Substitutions in a nanobody against a DUF721 protein

A helical phenylalanine, with aspartate and valine on either side, is the most distinctive residue of this site on the DUF721 domain-containing protein of Ornithobacterium rhinotracheale. Every structure and binding effect described here is a computational prediction, not a measurement.

Target sequence: MKKKQNLVSLAEGLSNFVDKYGYRNQVKESQVIDAWHVQMGDFVKNMTETIFVKNQVLYVRLTSPAFKSEFSYGKAKIIAHINESLGEEYLKDVHFI

Starting nanobody: EVQLVESGGGLVQPGRSLTLSCAASGFTVDPIAMGWYRQAPGKQRELVAAILRRGIDYADSVKGRFTISRDNAKNSIYLQMNSLRPEDTALYYCAALTETPTGFLDYWGQGTQVTVSS

Predicted complex (target, then binder):
């Protein structure tokens, strides 16, 4: 009973922790993408093929090579503004793929 | 106030040429990019051509047929469209992107219609 009860309680605790962290991470990832679209406007949105967040890195595929170069020069500023919008230092980098 | 005014659209036969113009005014800072987008009925707006500080880009579907250019003295950009095809039929928008301390602002014209048909 004590051993079995402890295993169930521990598994429940880990599951609840994972669900909470998973949910909060999904919310943060969505907020990063939203902040990117607000910051970059429809001009850039209309050339975005793929956009997602993984491991606190934003991945963006643009249909234009020249815009990839332009935004790569300024990505430090973009990262700073997104993090300011989130109220925390969440986003570590932006990768153009 | 920023204004982008397109002109030069119309009805043309396949294989013919057309030049679009976009007159820009009211910018307090130079745009980092200006370009042309187009939207056909029932389709998403797509980039056709853009001029940036460090280059020019074209959509694959227009490469070799369309040429974007800029006249700084007239504060205008142009789209020379050669060898027009029916699939080039769309509403063509001039657009511009400016940098701000907190991001970017985009500006759009009202659009000029290009129709390519027999």
């Amino acid at each position: 009973m004590k051993k079995k009860q402890n295993l169930v309680s521990l598994a429940e605790g880990l599951s609840n922790f994972v669900d909470k962290y998973g949910y909060r991470n999904q919310v943060k990832e969505s907020q990063v993408i939203d902040a990117w679209h607000v910051q970059m406007g429809d001009f850039v949105k209309n050339m975005t093929e793929t956009i997602f967040v993984k491991n606190q890195v934003l991945y963006v595929r643009l249909t234009s090579p020249a815009f990839k170069s332009e935004f790569s020069y300024g990505k430090a500023k973009i990262i700073a503004h997104i993090n300011e919008s989130l109220g925390e230092e969440y986003l570590k980098d932006v990768h153009f793929i | 106030e920023v204004q982008l005014v397109e002109s030069g659209g119309g009805l043309v036969q396949p294989g013919r040429s057309l030049t679009l113009s976009c007159a820009a005014s009211g910018f307090t800072v130079d745009p980092i990019a200006m370009g042309w987008y187009r939207q056909a009925p029932g389709k998403q707006r797509e980039l056709v051509a853009a001029i940036l500080r460090r280059g020019i880009d074209y959509a694959d579907s227009v490469k070799g047929r369309f040429t974007i250019s800029r006249d700084n003295a007239k504060n205008s950009i142009y789209l020379q469209m050669n060898s027009l095809r029916p699939e080039d039929t769309a509403l063509y928008y001039c657009a511009a992107l400016t940098e701000t301390p907190t991001g970017f602002l985009d500006y759009w014209g009202q659009g000029t219609q290009v129709t390519v048909s027999s």

Numbering is sequential along each chain, without an antibody scheme. At the start, the nanobody's framework and CDR3 meet target Phe43, CDR1 and CDR2 meet target Phe67, and salt bridges reach target Glu70 and Lys77. Each round makes substitutions in the template, the best nanobody so far.

Round 1. In simulations of the complex, the Ala33Val, Ala95Leu and Asp106Trp variant is predicted to bind far less favorably than the template. The alanines lie against target Phe67 and Phe43, respectively, and Asp106 hydrogen-bonds to the backbone of target Asp42 and Phe43. The variant cannot be placed reliably, so crowding and lost hydrogen bonds are only possible explanations.

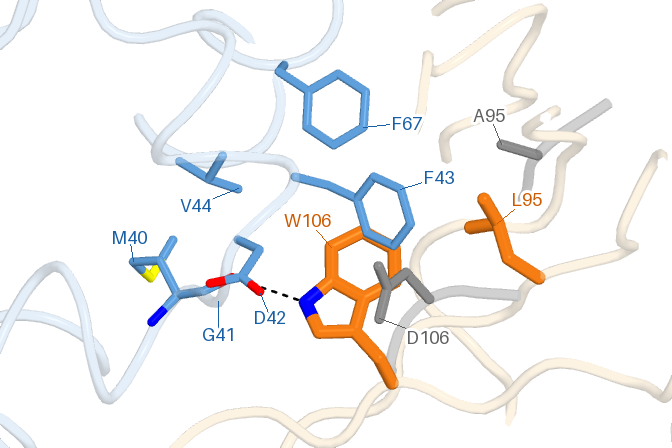
Asp106Trp and Ala95Leu near target Asp42, Phe43 and Phe67, with old side chains gray, new ones orange and target residues blue. Only one of the repeated predictions is pictured each time, with dashes for its possible hydrogen bonds; the description keeps to bonds found in a majority of the models.

Round 2. After Arg53Pro, the interface is predicted to be less stable. This CDR2 arginine forms a salt bridge with target Glu70, whereas proline makes no lasting contact. Losing the charge pair is the likely cost.

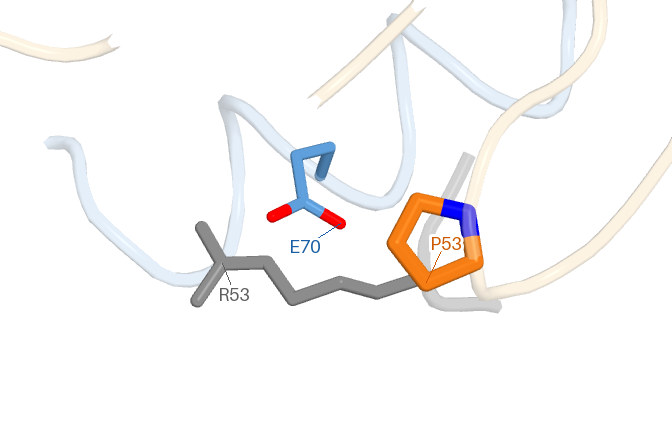
Arg53Pro beside target Glu70.

Round 3. Arg53Asn, Arg54Trp and Thr102Gln have an unfavorable computed effect on binding. The bridge from position 53 to target Glu70 disappears again, although Trp54 packs and hydrogen-bonds against that glutamate, which Arg54 only grazes. Position 102 stays peripheral. The neutral contacts apparently do not replace the charged one.

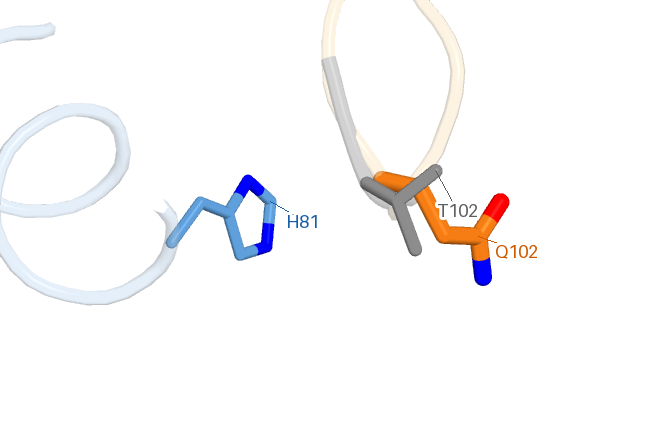
Thr102Gln beside target His81.

Round 4. The Met34Trp and Ala96Leu variant is predicted to bind more favorably and becomes the template. Before and after, position 34 has no stable target contact and position 96 only brushes target Phe43, so any benefit may come through loop support. Elsewhere, binder Leu47 gains packing against target Phe67, and binder Phe104 against target Gln39 and Ile78, although binder Asp57 loses its backbone bond to target Ala66.

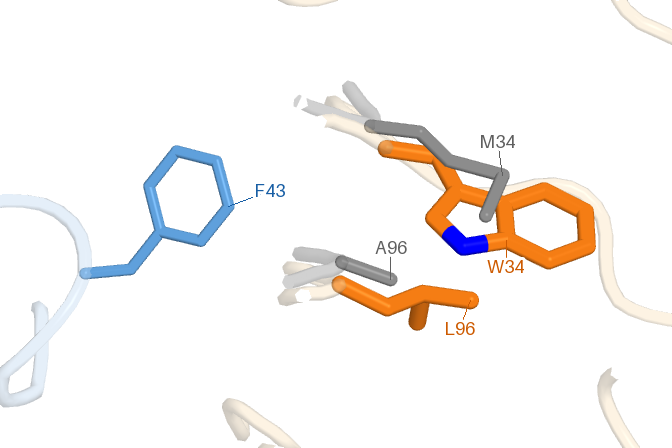
Ala96Leu and Met34Trp, with target Phe43.

Round 5. With Ala50Met, Leu52Phe and Glu99Tyr, the modelled interface is far less stable. Position 50 trades target Phe67 for Phe43, and Phe52 keeps leucine's partners while adding target Ser64. Tyr99 forfeits the salt bridge to target Lys77, and binder Ala33 and Leu47 leave Phe67. Either loss could outweigh the new packing.

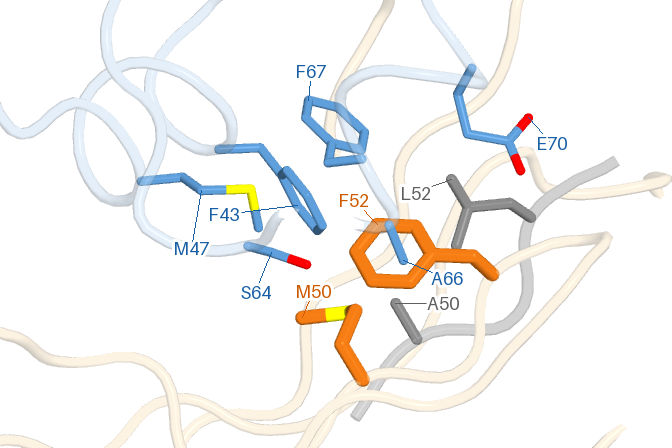
Leu52Phe and Ala50Met among target Phe43, Ala66, Phe67 and Glu70.

Round 6. The predicted effect of Asp57Thr and Ala95Tyr is strongly unfavorable. Threonine still touches target Ala66 but lacks aspartate's hydrogen bond to target Ser64. Tyrosine meets target Phe43 as alanine does, adding bulk without a new partner. Both may contribute.

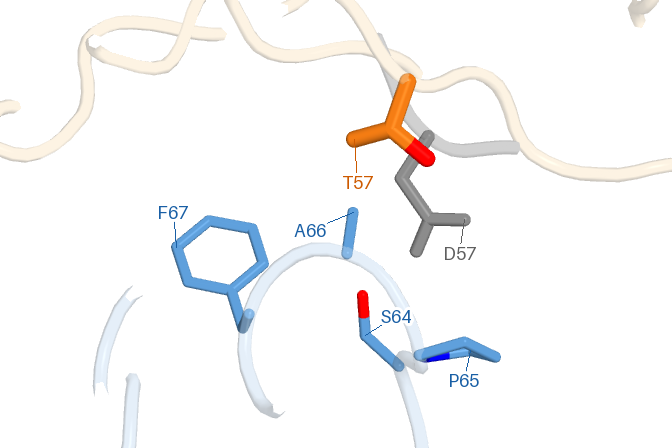
Asp57Thr near target Ser64, Pro65 and Ala66.

Round 7. From the simulations, the Asp106Leu variant is expected to bind far less favorably. No dependable binding geometry emerges. Aspartate sits close to the like charge of target Asp42, but also accepts hydrogen bonds from the backbone of Asp42 and Phe43, which leucine cannot do. Those bonds probably matter more than the repulsion.

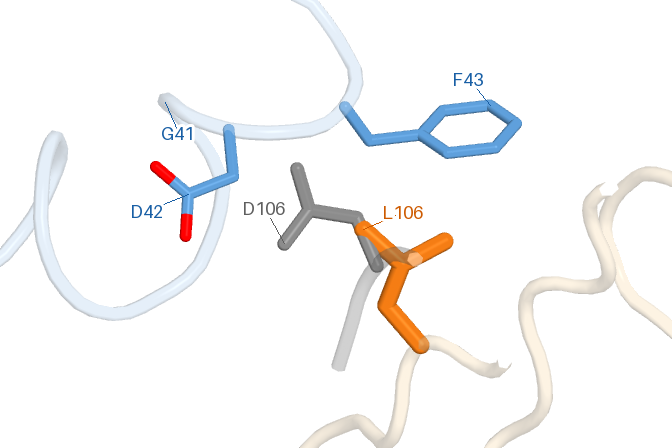
Asp106Leu beside target Gly41, Asp42 and Phe43.

Round 8. Ala33Pro and Phe104Leu leave the computed interface less stable. Proline keeps alanine's contacts with target Phe43 and Phe67 and adds Glu70. At 104, the ring spans target Gln39, Met40 and Ile78, while leucine reaches only Met40, making the smaller footprint a plausible cause.

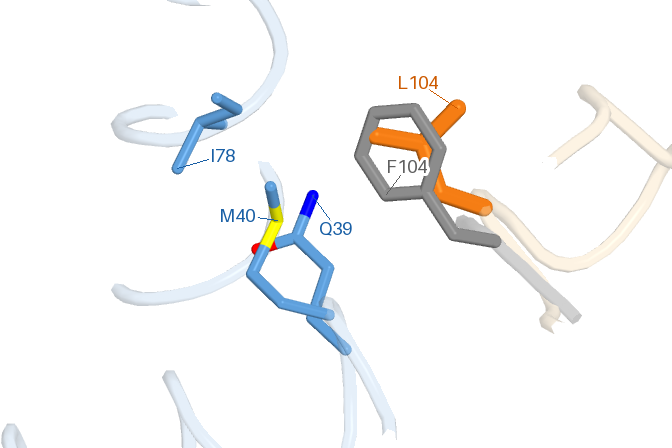
Phe104Leu with target Gln39, Met40 and Ile78.

Round 9. Arg54Lys with Leu96Asp is predicted to be very unfavorable for binding. In this template, Arg54 bridges to target Glu70 and rests on Tyr73; lysine instead meets target Ala66 and Ser69. Asp96 loses leucine's faint contact with target Phe43, and the nanobody shifts. The missing bridge, or a charge where leucine may support the loop, could be responsible.

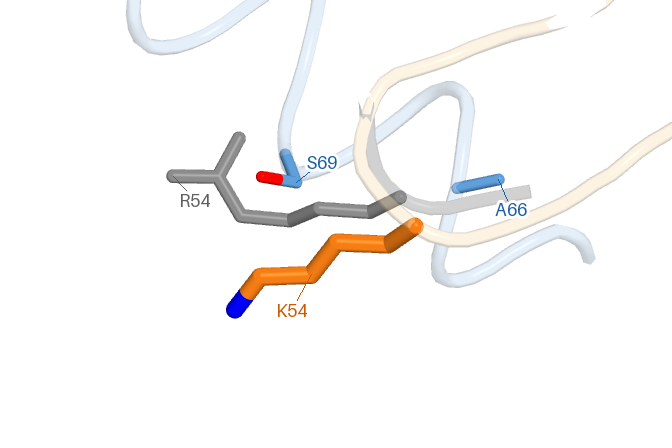
Arg54Lys near target Ala66 and Ser69, with the old binder superposed on the new pose.

Round 10. The Ala33Phe, Leu97Trp and Pro101Leu variant is predicted to bind much less favorably. Ala33 and Leu97 already lie against the target's cluster of Phe43, Phe67 and Phe71, while Pro101 skims target His81. Two large rings may overfill that space, but the model is too uncertain to show it.

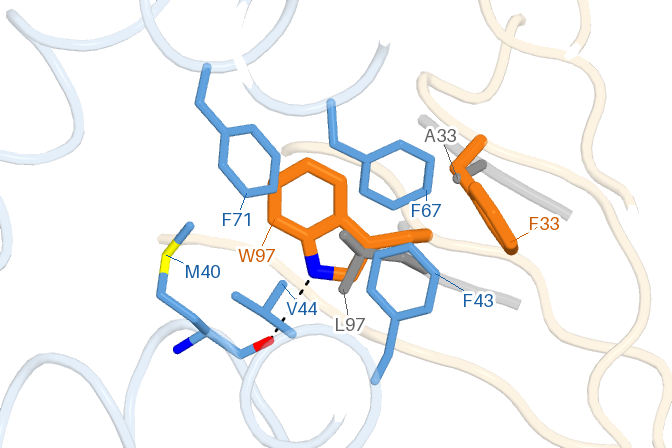
Leu97Trp and Ala33Phe among target Phe43, Phe67 and Phe71.

Round 11. After Ala95Ile and Gly103Glu, the interface is expected to be less stable. Position 95 still meets target Phe43, and position 103 remains marginal, near target His81. The contacts do not explain the decline.

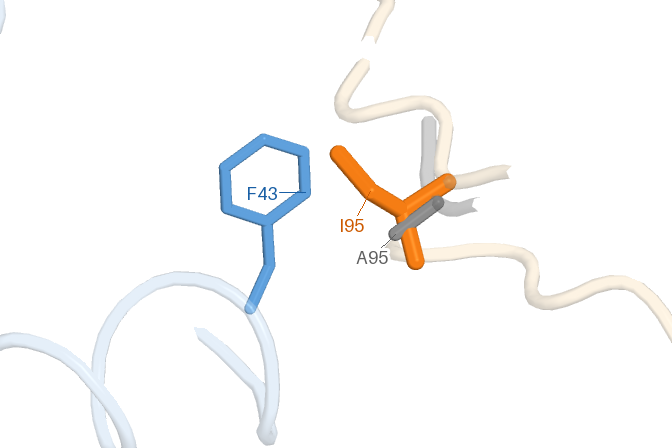
Ala95Ile beside target Phe43.

Round 12. Glu99Asn, Gly103Arg and Phe104Ile have an unfavorable predicted effect. The salt bridge to target Lys77 becomes a hydrogen bond, and Arg103 hardly reaches target His81. Ile104, like leucine earlier, retains only target Met40. Weaker charge pairing and reduced packing may both count.

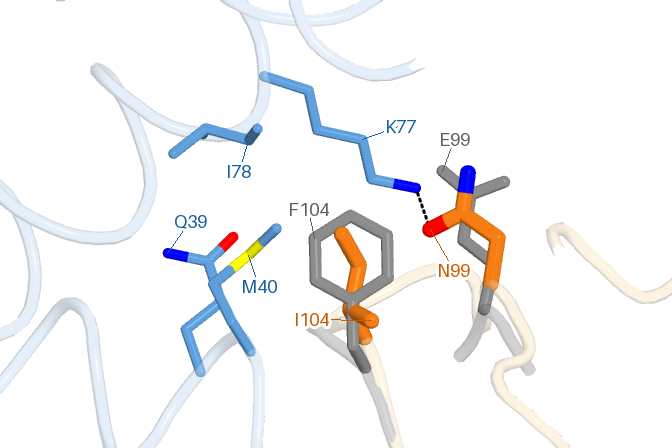
Phe104Ile and Glu99Asn near target Met40, Lys77 and Ile78.

Round 13. With Leu52Ser and Arg54Tyr, modelled binding is less favorable. Serine keeps target Phe67 but loses leucine's contacts with Ala66 and Glu70. Tyrosine lies against target Ser69 and Glu70 without arginine's charge, and binder Glu99 also loses its bridge to target Lys77. The cost could be spread across these losses.

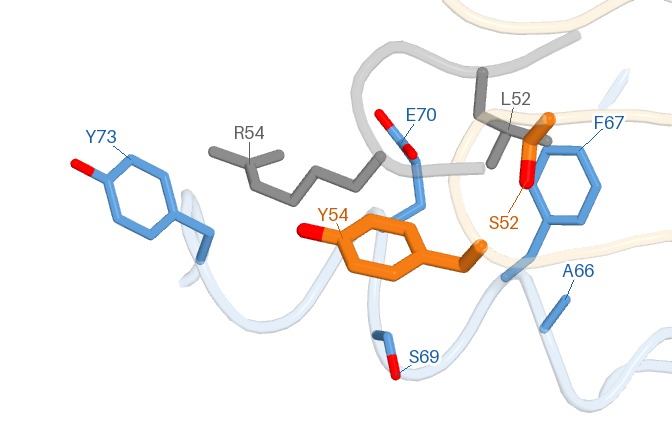
Leu52Ser and Arg54Tyr near target Phe67, Ser69, Glu70 and Tyr73.

Round 14. With Ile32Lys, Ala50Met and Arg53Tyr, the modelled interface is less stable. Lys32 adds a salt bridge to target Glu70, Met50 extends beyond target Phe67 to Phe43 and Met47, and Tyr53 gives up only a glancing contact. However, binder Leu47, Leu97 and Glu99 lose their respective interactions with target Phe67, Phe71 and Lys77, the last a salt bridge. Local gains seem to be paid for elsewhere.

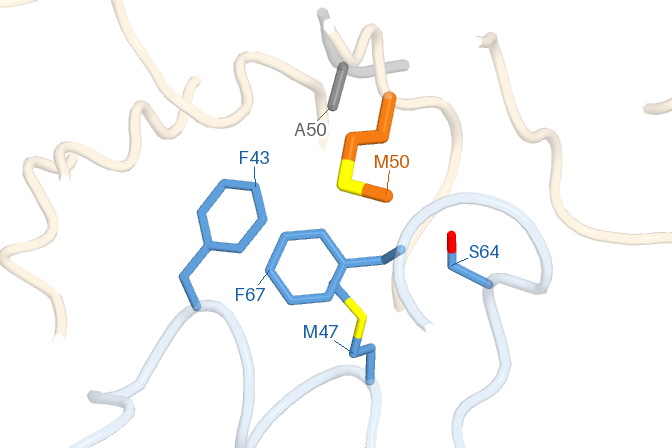
Ala50Met among target Phe43, Met47 and Phe67.

Round 15. Ala33Arg, Leu97Phe and Thr98Leu have a favorable computed effect, and all enter the template. Arg33 gives up target Phe43 but keeps Phe67 and forms a salt bridge with Glu70. Phe97 retains target Phe43 and Phe71 and adds Met40 and Val44, while position 98 stays out of contact. Fuller hydrophobic packing and the new charge pair are plausible contributors, though neither is isolated.

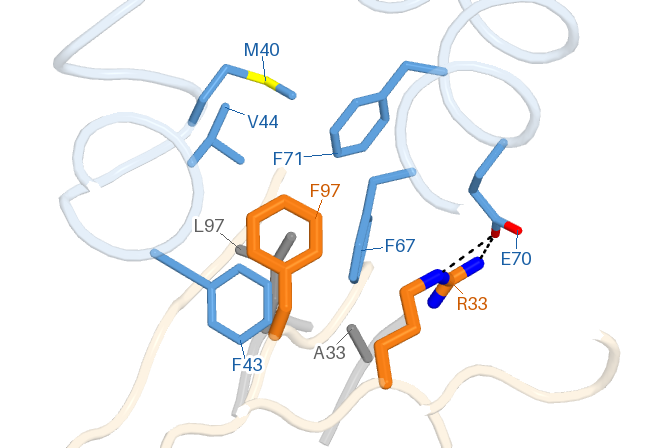
Leu97Phe and Ala33Arg with target Met40, Phe43, Val44, Glu70 and Phe71.

Round 16. In simulations, the Gly35Pro, Phe97Leu and Phe104Leu variant is predicted to bind far less favorably. Both rings that meet target Met40 are removed, and proline may distort the binder's backbone where glycine skirts target Phe43. Without a trustworthy pose, these remain inferences.

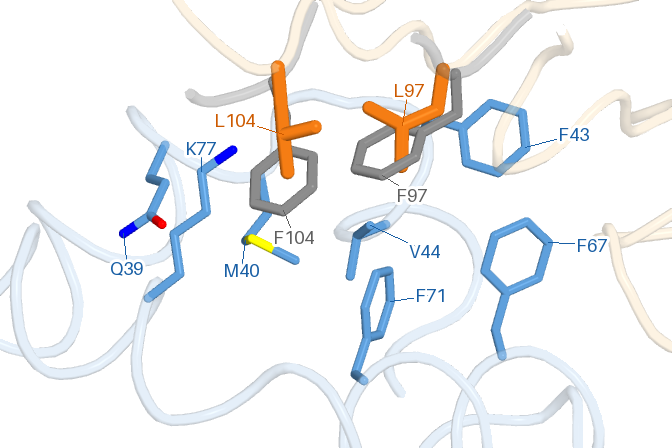
Phe104Leu and Phe97Leu near target Met40, Phe43 and Phe71, with the variant superposed on the earlier pose.

Round 17. After Glu99Gln, the interface is predicted to be far less stable. Glutamine has nearly the same shape but cannot form the salt bridge to target Lys77. The complex is poorly defined, but so conservative a change suggests that the charge matters.

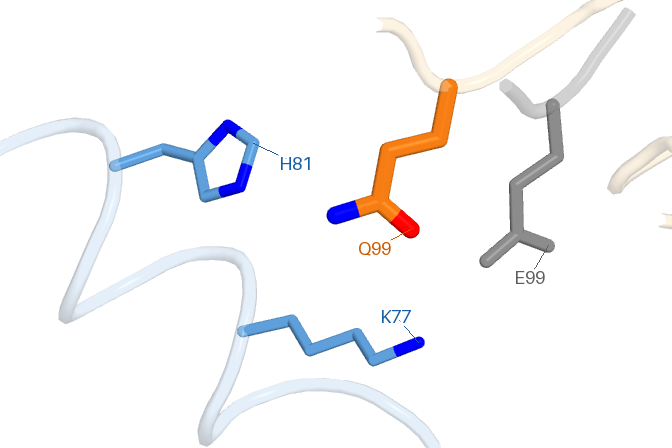
Glu99Gln near target Lys77 and His81.

Round 18. Arg53Pro has a favorable predicted effect and is carried forward. Unlike in round 2, Arg53 has no lasting target contact to lose, and binder Arg33 now pairs with target Glu70. Proline makes no contact either, but binder Arg54 gains packing against target Tyr73, while binder Glu99 approaches the like charge of Glu70. Proline may stiffen CDR2 usefully once the bridge is supplied elsewhere.

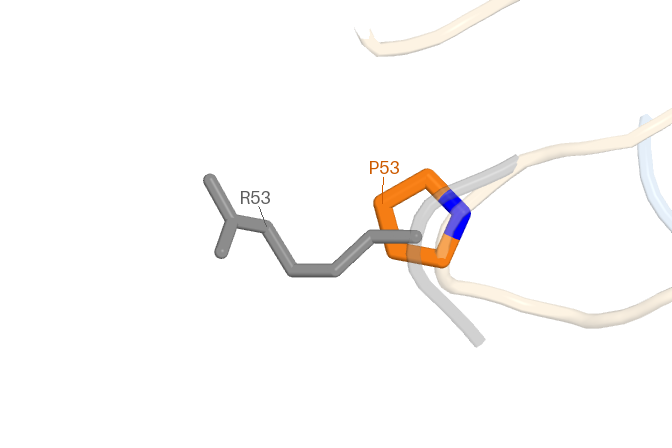
Arg53Pro, with no target residue close enough to be drawn.

The best design comes from round 18 and is predicted to bind far more favorably than the start. It carries Ala33Arg, Met34Trp, Arg53Pro, Ala96Leu, Leu97Phe and Thr98Leu.

Final nanobody: EVQLVESGGGLVQPGRSLTLSCAASGFTVDPIRWGWYRQAPGKQRELVAAILPRGIDYADSVKGRFTISRDNAKNSIYLQMNSLRPEDTALYYCALFLETPTGFLDYWGQGTQVTVSS

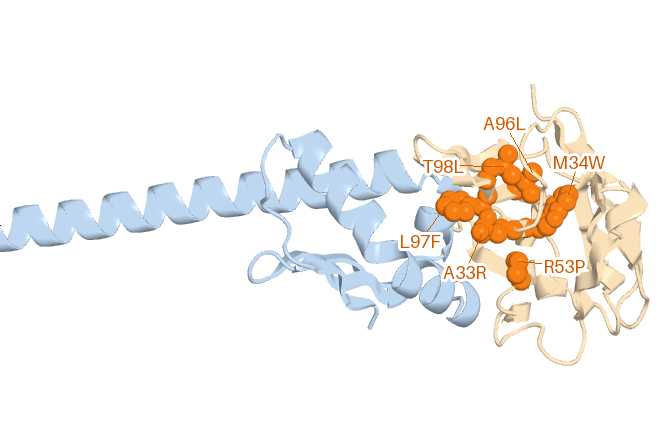
The final complex, with the target pale blue, the binder pale orange and side chains that differ from the start as orange spheres.

The predictions favor aromatic cover for the target's hydrophobic surface around Met40, Phe43 and Phe71, supplied by binder Phe97 and Phe104 alongside framework Tyr37 and Trp108. Binder Ala50 and Leu52 cover target Phe67. Trp34 and Leu96 are favored as a pair, probably for indirect support.

Around this core, the models favor a negative charge at binder position 99 for target Lys77, and aspartate at 106 for the backbone of target Asp42 and Phe43. Binder Asp57 provides a hydrogen bond to target Ser64. Target Glu70 appears to want arginine, finally supplied at binder positions 33 and 54; proline at 53 is favored only once that position no longer carries the bridge.

The predictions argue most directly against neutralizing binder Glu99 or making Asp106 hydrophobic. Enlarging Ala50 or Ala95, and replacing Phe104 with an aliphatic side chain, also look best avoided, though each is tested only alongside other substitutions.